# Substitutions in a minibinder against an SRPBCC domain-containing protein

The starting design is a helical minibinder of 75 residues that rests on its target mainly through helix 2, with support from helix 3. The target is an SRPBCC domain-containing protein from the Bacteroidota/Chlorobiota group. Nothing here is measured in the laboratory: all structures are predicted, and every outcome is computed from them.

Target sequence: MKKHDQPIIVEQSFNAPIERVWNAITDVAQMRQWYFDNIPAFKPEVGFETQFDVQTEQRIFRHIWKVTEVVPQKLISYTWKYEGYPGDSQVMFELFKGNQSTKLRLTHQIKESFPQDIPEFSRESGIEGWKYFIQNSLKEFLDKSA

Starting design: MRPPSERMAEAVYEILRENPEEFAPKRYWIEIALRRILRIARAGDDEEARRKIRELAEKYSESAAFREFLERLRQ

This is the structural model for those sequences.
Amino acid sequence: MKKHDQPIIVEQSFNAPIERVWNAITDVAQMRQWYFDNIPAFKPEVGFETQFDVQTEQRIFRHIWKVTEVVPQKLISYTWKYEGYPGDSQVMFELFKGNQSTKLRLTHQIKESFPQDIPEFSRESGIEGWKYFIQNSLKEFLDKSA
Amino acid sequence: MRPPSERMAEAVYEILRENPEEFAPKRYWIEIALRRILRIARAGDDEEARRKIRELAEKYSESAAFREFLERLRQ
Repeated sequence: MKKHDQPIIVEQSFNAPIERVWNAITDVAQMRQWYFDNIPAFKPEVGFETQFDVQTEQRIFRHIWKVTEVVPQKLISYTWKYEGYPGDSQVMFELFKGNQSTKLRLTHQIKESFPQDIPEFSRESGIEGWKYFIQNSLKEFLDKSA
Repeated sequence: MRPPSERMAEAVYEILRENPEEFAPKRYWIEIALRRILRIARAGDDEEARRKIRELAEKYSESAAFREFLERLRQ
């Protein structure tokens, strides 16, 4: 993922009220069920930081997040980078109230280029991951309470 | 005795190891998906876990390796 790339944008509508979708993306116990199961803490407060590891058979990725913007039930945004790797990015979750539904838009903007020789940091990997989290994992999580 | 879903997951991991360049941008997410599916099996629902592994393999059925995996499941 490179600094001048177009942002990654992934959208999904959910058959759930906006309050439920907001809680799913900001409550750490819910985030552990659809997002990353080892997030140690999360609060939707500007300046809140968290770190956690994801290990594959090949590498350990220590995620570093810092919350930069919160508008309750409308928007949460945080930085996304990895300890020990160059690169920096911003993720933004936007919620739009629809008729008996809520649309979520994820935007992932690269601020500083990530290493170009690590497949997990490719644009294709980023798109695949956001589609999995938003369109598959989060959708299944929200559908179970219907 | 090892649940069938765990044997299926091992077969998927082997596909990833045997085809590193083909799955380089996707392996991370496939591994995350498998770990989540295996939590279903450990909670006692092996049938649902097997169904979800099949769905995962179908998502990647443009790969010959995953098509062969799906064919073996039908036998």

Binder residues P25, K26, W29 and A33 lie along a helical stretch of the target running from E124 to F133. Binder Y28 reaches toward target V54, while R36 hydrogen-bonds to the target backbone around W34. Binder R17, R39, K52 and K59 form salt bridges with target E57, D37, E140 and E128, respectively.

Each round tests a substitution in the working design, the best sequence found up to that point.

## Round 1: I32L

Binder I32, in helix 2, only grazes target F36, V54 and Y132. The binder carrying I32L is predicted to outperform the starting design. Leucine packs against target F133, perhaps because branching farther from the backbone places its bulk nearer the ring. Leucine also generally suits helices better. I32L enters the working design.

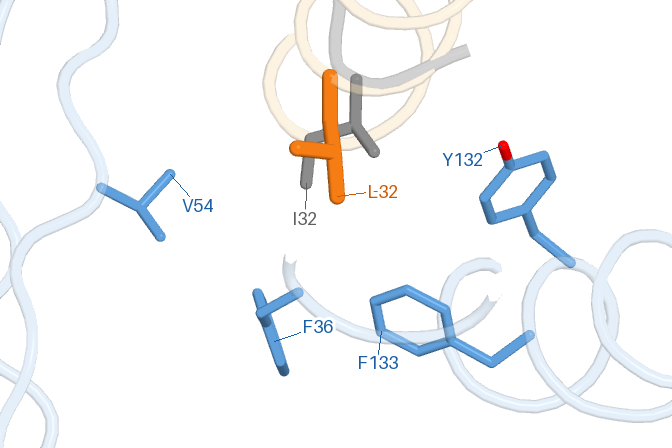
I32L near target F36, V54, Y132 and F133, with the old side chain in gray, the new one in orange and target residues in blue. The close-ups each come from a single predicted structure, whose polar contacts are dashed; the text follows the consensus of the predictions, so the two can differ.

## Round 2: E31A

Binder E31, in helix 2, sits close to the like-charged target E57. Calculations indicate that E31A disfavors complex formation. No reliable pose emerges, and the contacts do not explain why removing an apparent repulsion should hurt. E31 is retained.

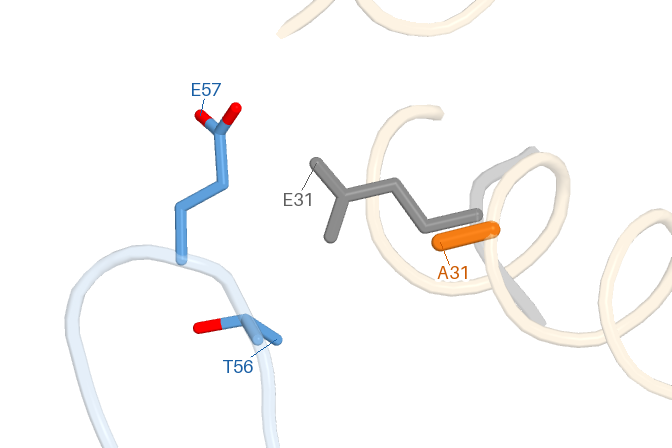
E31A beside target T56 and E57.

## Round 3: R27G

In the working design, R27 of helix 2 forms a salt bridge with target E57. Introducing R27G is predicted to loosen the binder's grip, and the complex cannot be modelled with confidence. Glycine gives up the charge pair and tends to destabilize helices, either of which could contribute. R27 stays.

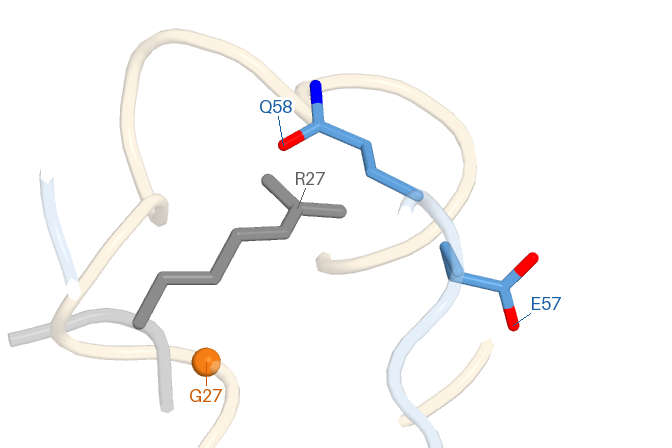
R27G beside target E57 and Q58.

## Round 4: K52M

Binder K52, in helix 3, pairs with target E140. K52M makes for a worse predicted binder, whose placement on the target is uncertain. Methionine is long and flexible like lysine but uncharged, which suggests that the charge matters here. The substitution is dropped.

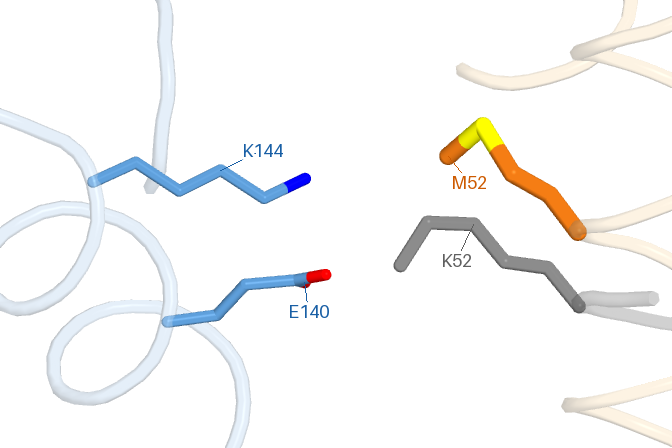
K52M near target E140 and K144.

## Round 5: R27N

Asparagine replaces binder R27, the partner of target E57. There is reason to expect much weaker binding with R27N, and no dependable pose is found. Like glycine, asparagine lacks both a positive charge and a strong preference for helices, so the two explanations remain unseparated. The working design keeps R27.

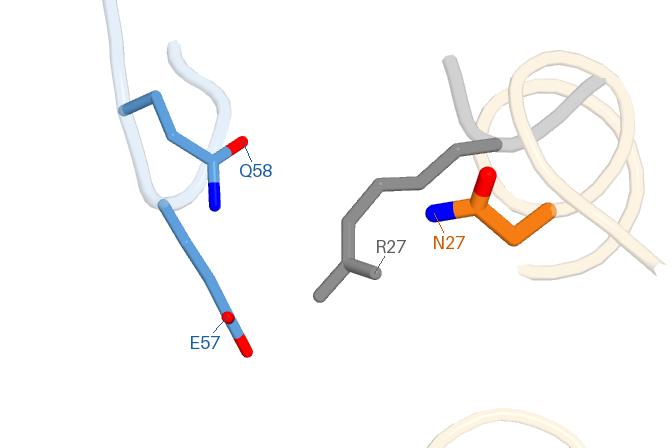
R27N beside target E57 and Q58.

## Round 6: Y28F

Binder Y28, in helix 2, rests against target V54 and E120. With Y28F in place, the target is predicted to be engaged about as well as before. Phenylalanine keeps these contacts and adds T56 and F61, while binder K59 loses its salt bridge to target E128. The hydroxyl appears dispensable, but its removal brings no net gain, and Y28 remains.

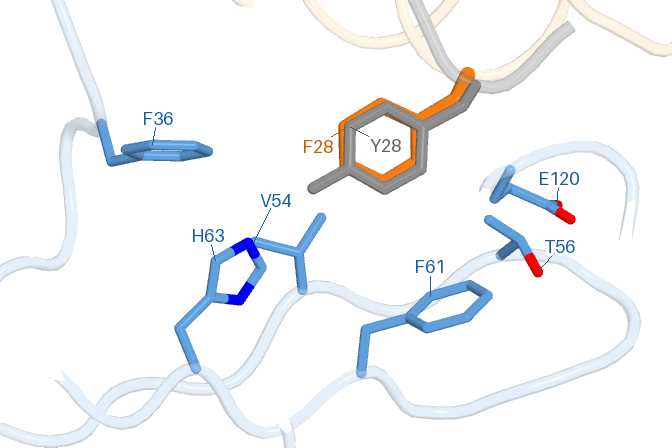
Y28F among target V54, T56, F61 and E120.

## Round 7: K52W

Tryptophan takes the place of binder K52, which is salt-bridged to target E140. This variant is predicted to underperform the working design and has no trustworthy pose. A large aromatic surface apparently cannot stand in for the charge pair, so lysine is kept.

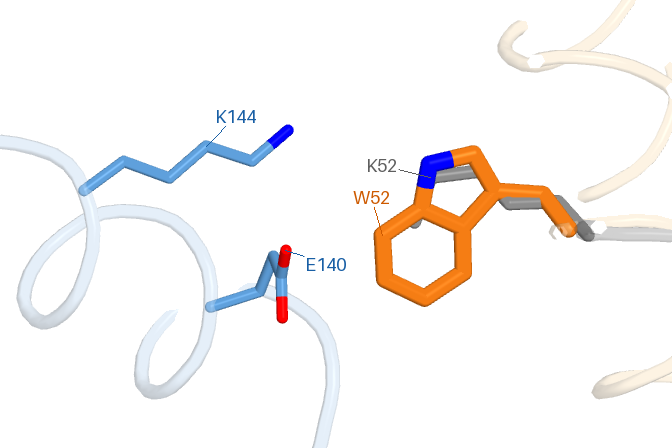
K52W near target E140 and K144.

## Round 8: K52E

This substitution reverses the charge of binder K52, opposite target E140. Calculations indicate that K52E disfavors the complex. The new glutamate lies close to E140, probably turning an attraction into a repulsion. It is not carried forward.

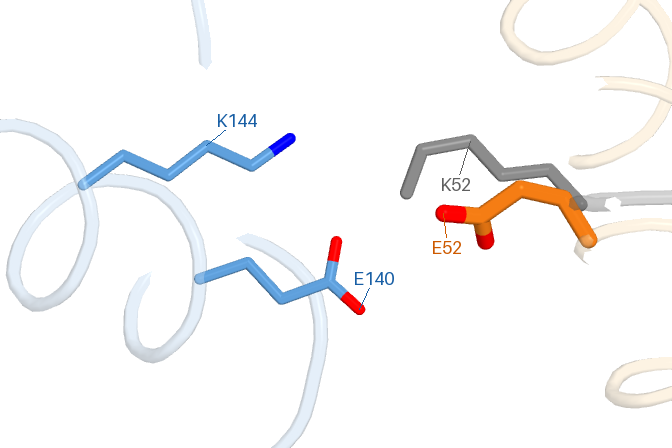
K52E near target E140 and K144.

## Round 9: L32V

Binder L32 packs against target F133. Shortening it with L32V loosens the predicted grip. Valine still touches F133, and binder E31 gains contact with target T56, so lost contacts do not account for the result. Valine shares the β-branching of the original isoleucine, a shape that may suit this helical position less well. L32 stays.

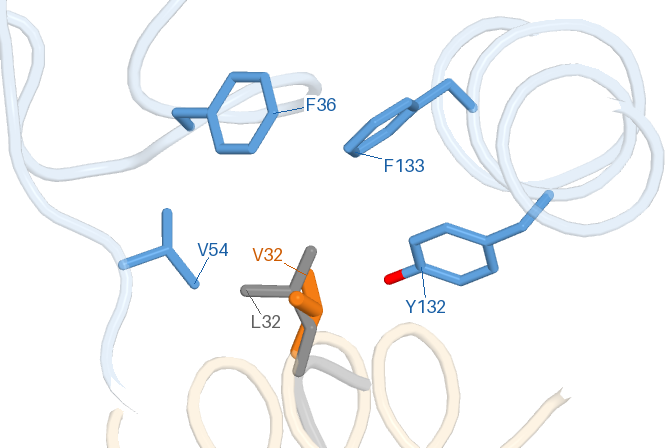
L32V among target F36, V54, Y132 and F133.

## Round 10: R36K

Binder R36, in helix 2, hydrogen-bonds to the backbone of target W34 and Y35. R36K makes for a worse binder in the prediction. Lysine keeps the bond to W34 and finds target S137 but releases Y35, and the salt bridge from binder K59 to target E128 disappears. Arginine's broad guanidinium group probably spans neighboring backbone carbonyls better than an amine does. R36 is retained.

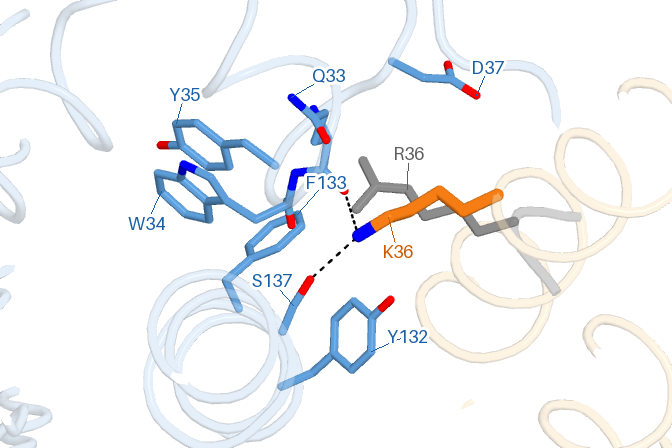
R36K near target W34, Y35 and S137.

## Round 11: L32M

Methionine replaces binder L32, the neighbor of target F133. Binding is expected to be neither stronger nor weaker with L32M. The flexible side chain touches target F36 and Y132 as well as F133, yet the wider contact yields no evident advantage. The working design keeps leucine.

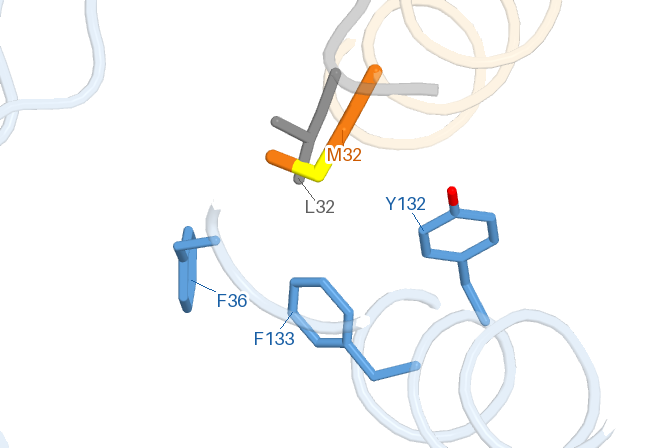
L32M against target F36, Y132 and F133.

## Round 12: K26Y

Binder K26, early in helix 2, lies against target E128 without forming a salt bridge. With K26Y in place, the target is predicted to be engaged far better. Tyrosine packs on both E124 and E128, which are a turn apart on the target helix. A flat, rigid ring may cover these glutamates better than a mobile lysine, even though their charge would seem to invite a basic partner. K26Y joins I32L in the working design.

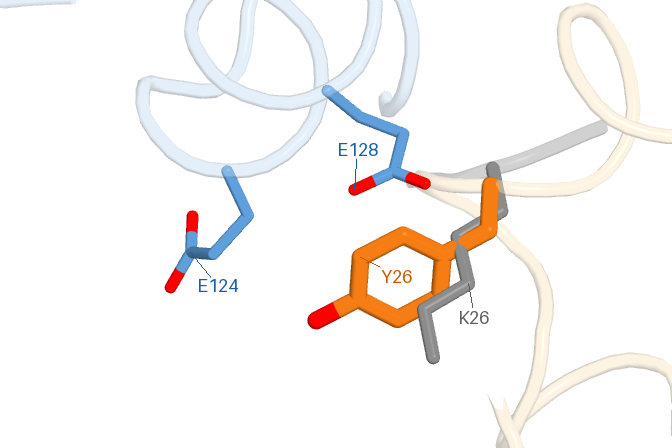
K26Y against target E124 and E128.

## Round 13: Y28I

In the updated working design, binder Y28 packs on target V54. The Y28I variant is predicted to bind less well. Isoleucine nevertheless touches V54, T56, F61 and E120, and other contacts appear, including a hydrogen bond from binder Y26 to target E124. These gains leave the decline unexplained, although the earlier tolerance of phenylalanine suggests a preference for an aromatic ring. Y28 stays.

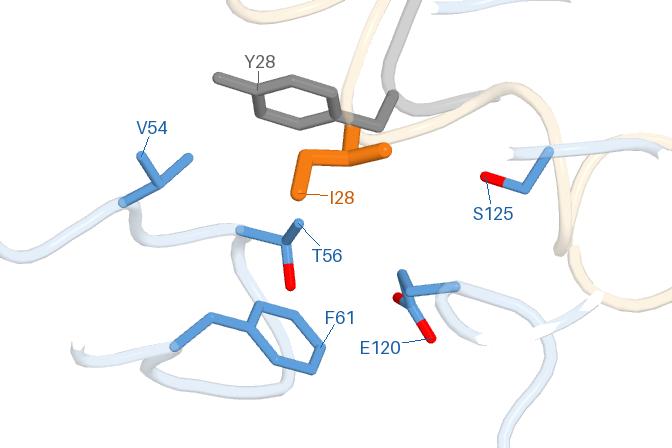
Y28I among target V54, T56, F61 and E120.

## Round 14: A33I

Binder A33, in helix 2, sits against target Y132. Calculations indicate that A33I strongly disfavors complex formation. Isoleucine still meets Y132, but binder L32 loses that ring and R36 loses its bond to the target Y35 backbone. Despite new contacts at binder R17, Y26 and Y28, the added bulk seems to push neighboring residues off their partners. Alanine is kept.

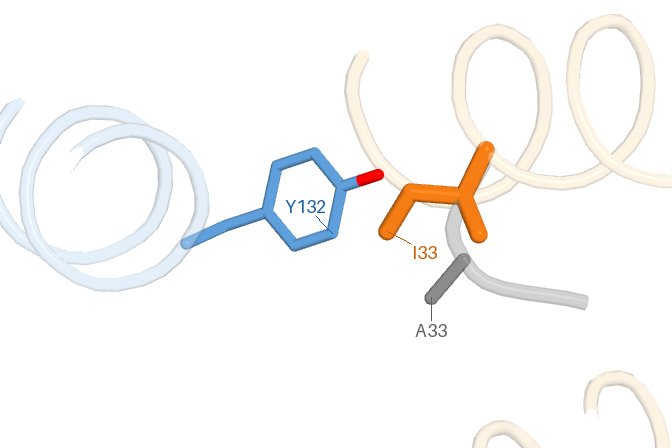
A33I against target Y132.

## Round 15: P25F

Binder P25, near the start of helix 2, packs on target E124 and S125 and makes a backbone hydrogen bond to S125. P25F greatly loosens the predicted grip. Phenylalanine preserves that bond and the E124 contact but trades packing on S125 for P119 and S122. Binder R17 and Y28 gain contacts, while L32 and Y60 stop packing on target Y132 and E128, respectively. Proline's compact, constrained ring may help seat the helix, and it is retained.

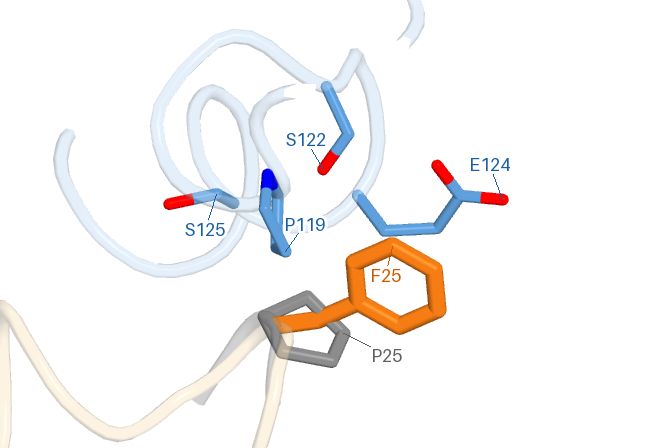
P25F near target P119, S122, E124 and S125.

## Round 16: A33F

Phenylalanine replaces binder A33, next to target Y132. A33F makes for a much worse predicted binder. The two rings touch, but the pose moves. Although some contacts form elsewhere, binder P25, L32 and Y60 lose their packing on target S125, Y132 and E128, respectively. Together with A33I, this suggests that there is room only for a small side chain. A33 remains.

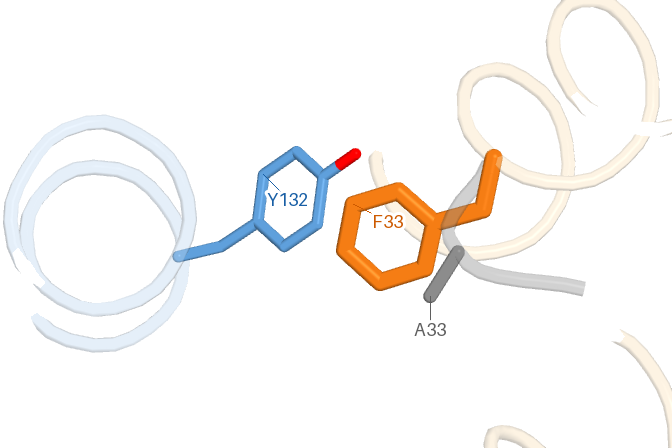
A33F against target Y132.

## Round 17: K52E

Binder K52 still pairs with target E140, and its charge is now reversed in the design containing Y26. Binding is expected to be much weaker. Glutamate again lies near E140, and the binder shifts, gaining contacts at R17, Y26 and Y28. However, binder L32 leaves target Y132, and R36 loses its bonds to the W34 and Y35 backbone. Repulsion at helix 3 thus appears to disturb helix 2 as well. K52 stays.

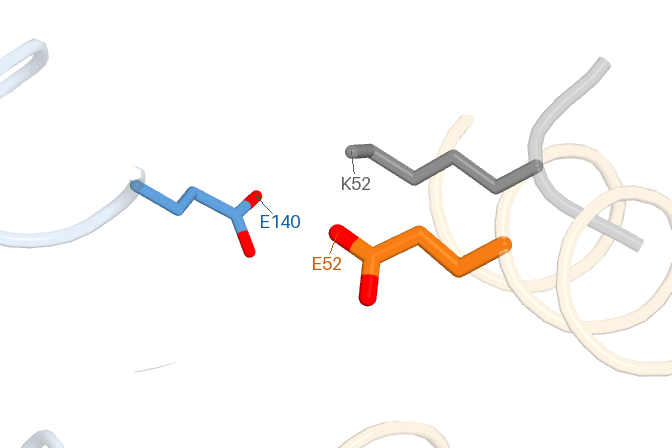
K52E opposite target E140.

## Round 18: L32M

With Y26 present, binder L32 packs on target Y132. With L32M in place, the target is predicted to be engaged far less well. Methionine touches F36 and F133 but misses Y132. Binder R27 regains its salt bridge to target E57 and Y28 reaches T56, while E31 approaches the like-charged E57. The same substitution is neutral in round 11, so the fit at this position seems to depend on how the rest of the helix sits. Leucine is kept.

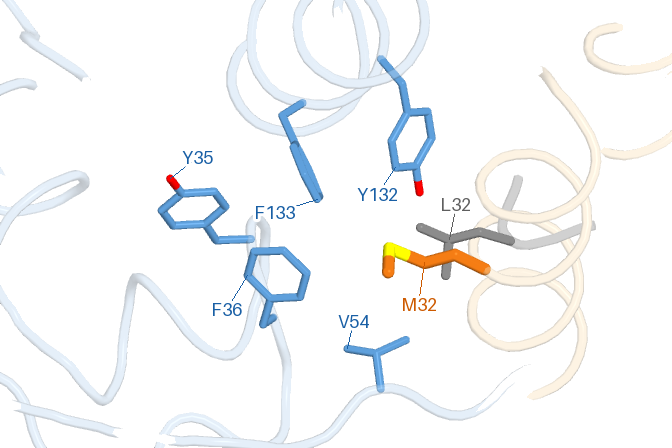
L32M among target F36, Y132 and F133.

## Round 19: K52I

Isoleucine replaces binder K52, the salt-bridge partner of target E140. The variant is predicted to fall far short of the working design. Isoleucine makes only marginal contact with E140, and the binder changes position. R17 and Y28 gain contacts, but P25 loses packing on target S125, L32 leaves Y132, and R36 loses its bond to the W34 backbone. As with the other replacements here, the missing positive charge is the likely cause. K52 is retained.

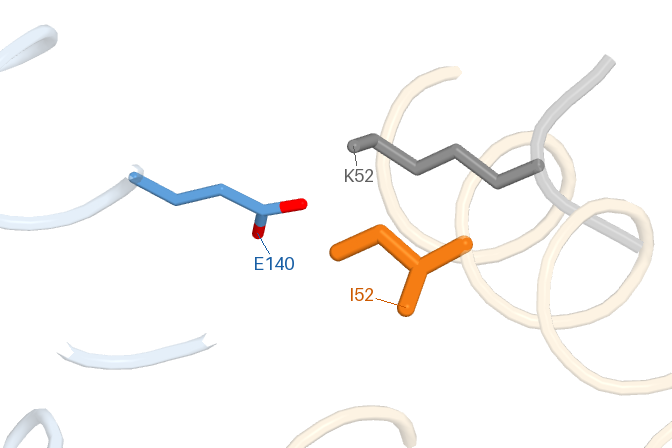
K52I opposite target E140.

## The final design

The best design overall carries I32L and K26Y. It is predicted to bind far better than the starting design, and its interface is modelled with confidence.

Final design: MRPPSERMAEAVYEILRENPEEFAPYRYWIELALRRILRIARAGDDEEARRKIRELAEKYSESAAFREFLERLRQ

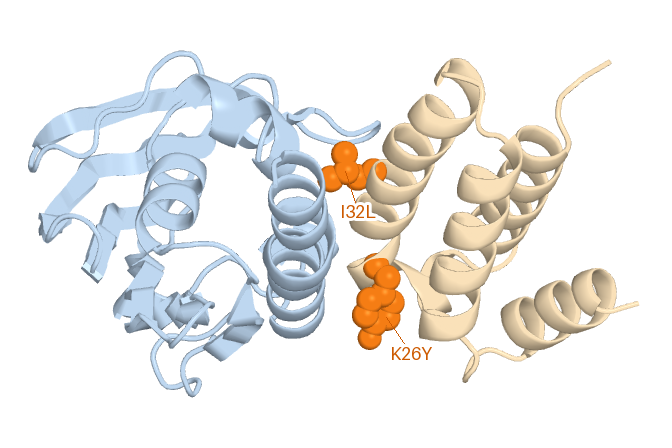
The whole final complex, with the target in pale blue, the binder in pale orange and the side chains that differ from the start as orange spheres.

## What the target wants from a binder

The predictions favor a helix seated closely along target E124 to F133. On the binder, this calls for compact proline at position 25, tyrosine at 26 to cover target E124 and E128, and small alanine at 33 against Y132. Leucine is the most dependable choice tested at 32, and an aromatic ring is preferred at 28, next to target V54. Binder W29 packs on target E128, G129 and F133 and hydrogen-bonds to S125, but its importance is untested.

Around this core, the predictions favor arginine at 36 to bond with the target W34 and Y35 backbone, and lysine at 52 to pair with target E140. Binder R39 pairs with target D37, and K59 and Y60 engage E128, though none of these is varied. R27 and E31 also fare better than their tested replacements, although neither is among the final design's contacts.

The changes to avoid, by these predictions, are added bulk at 25 or 33, β-branched residues at 28 or 32, methionine at 32 alongside Y26, and neutral or acidic residues at 52. Extra contacts alone are a poor guide, since several variants gain them and still have weaker predicted binding.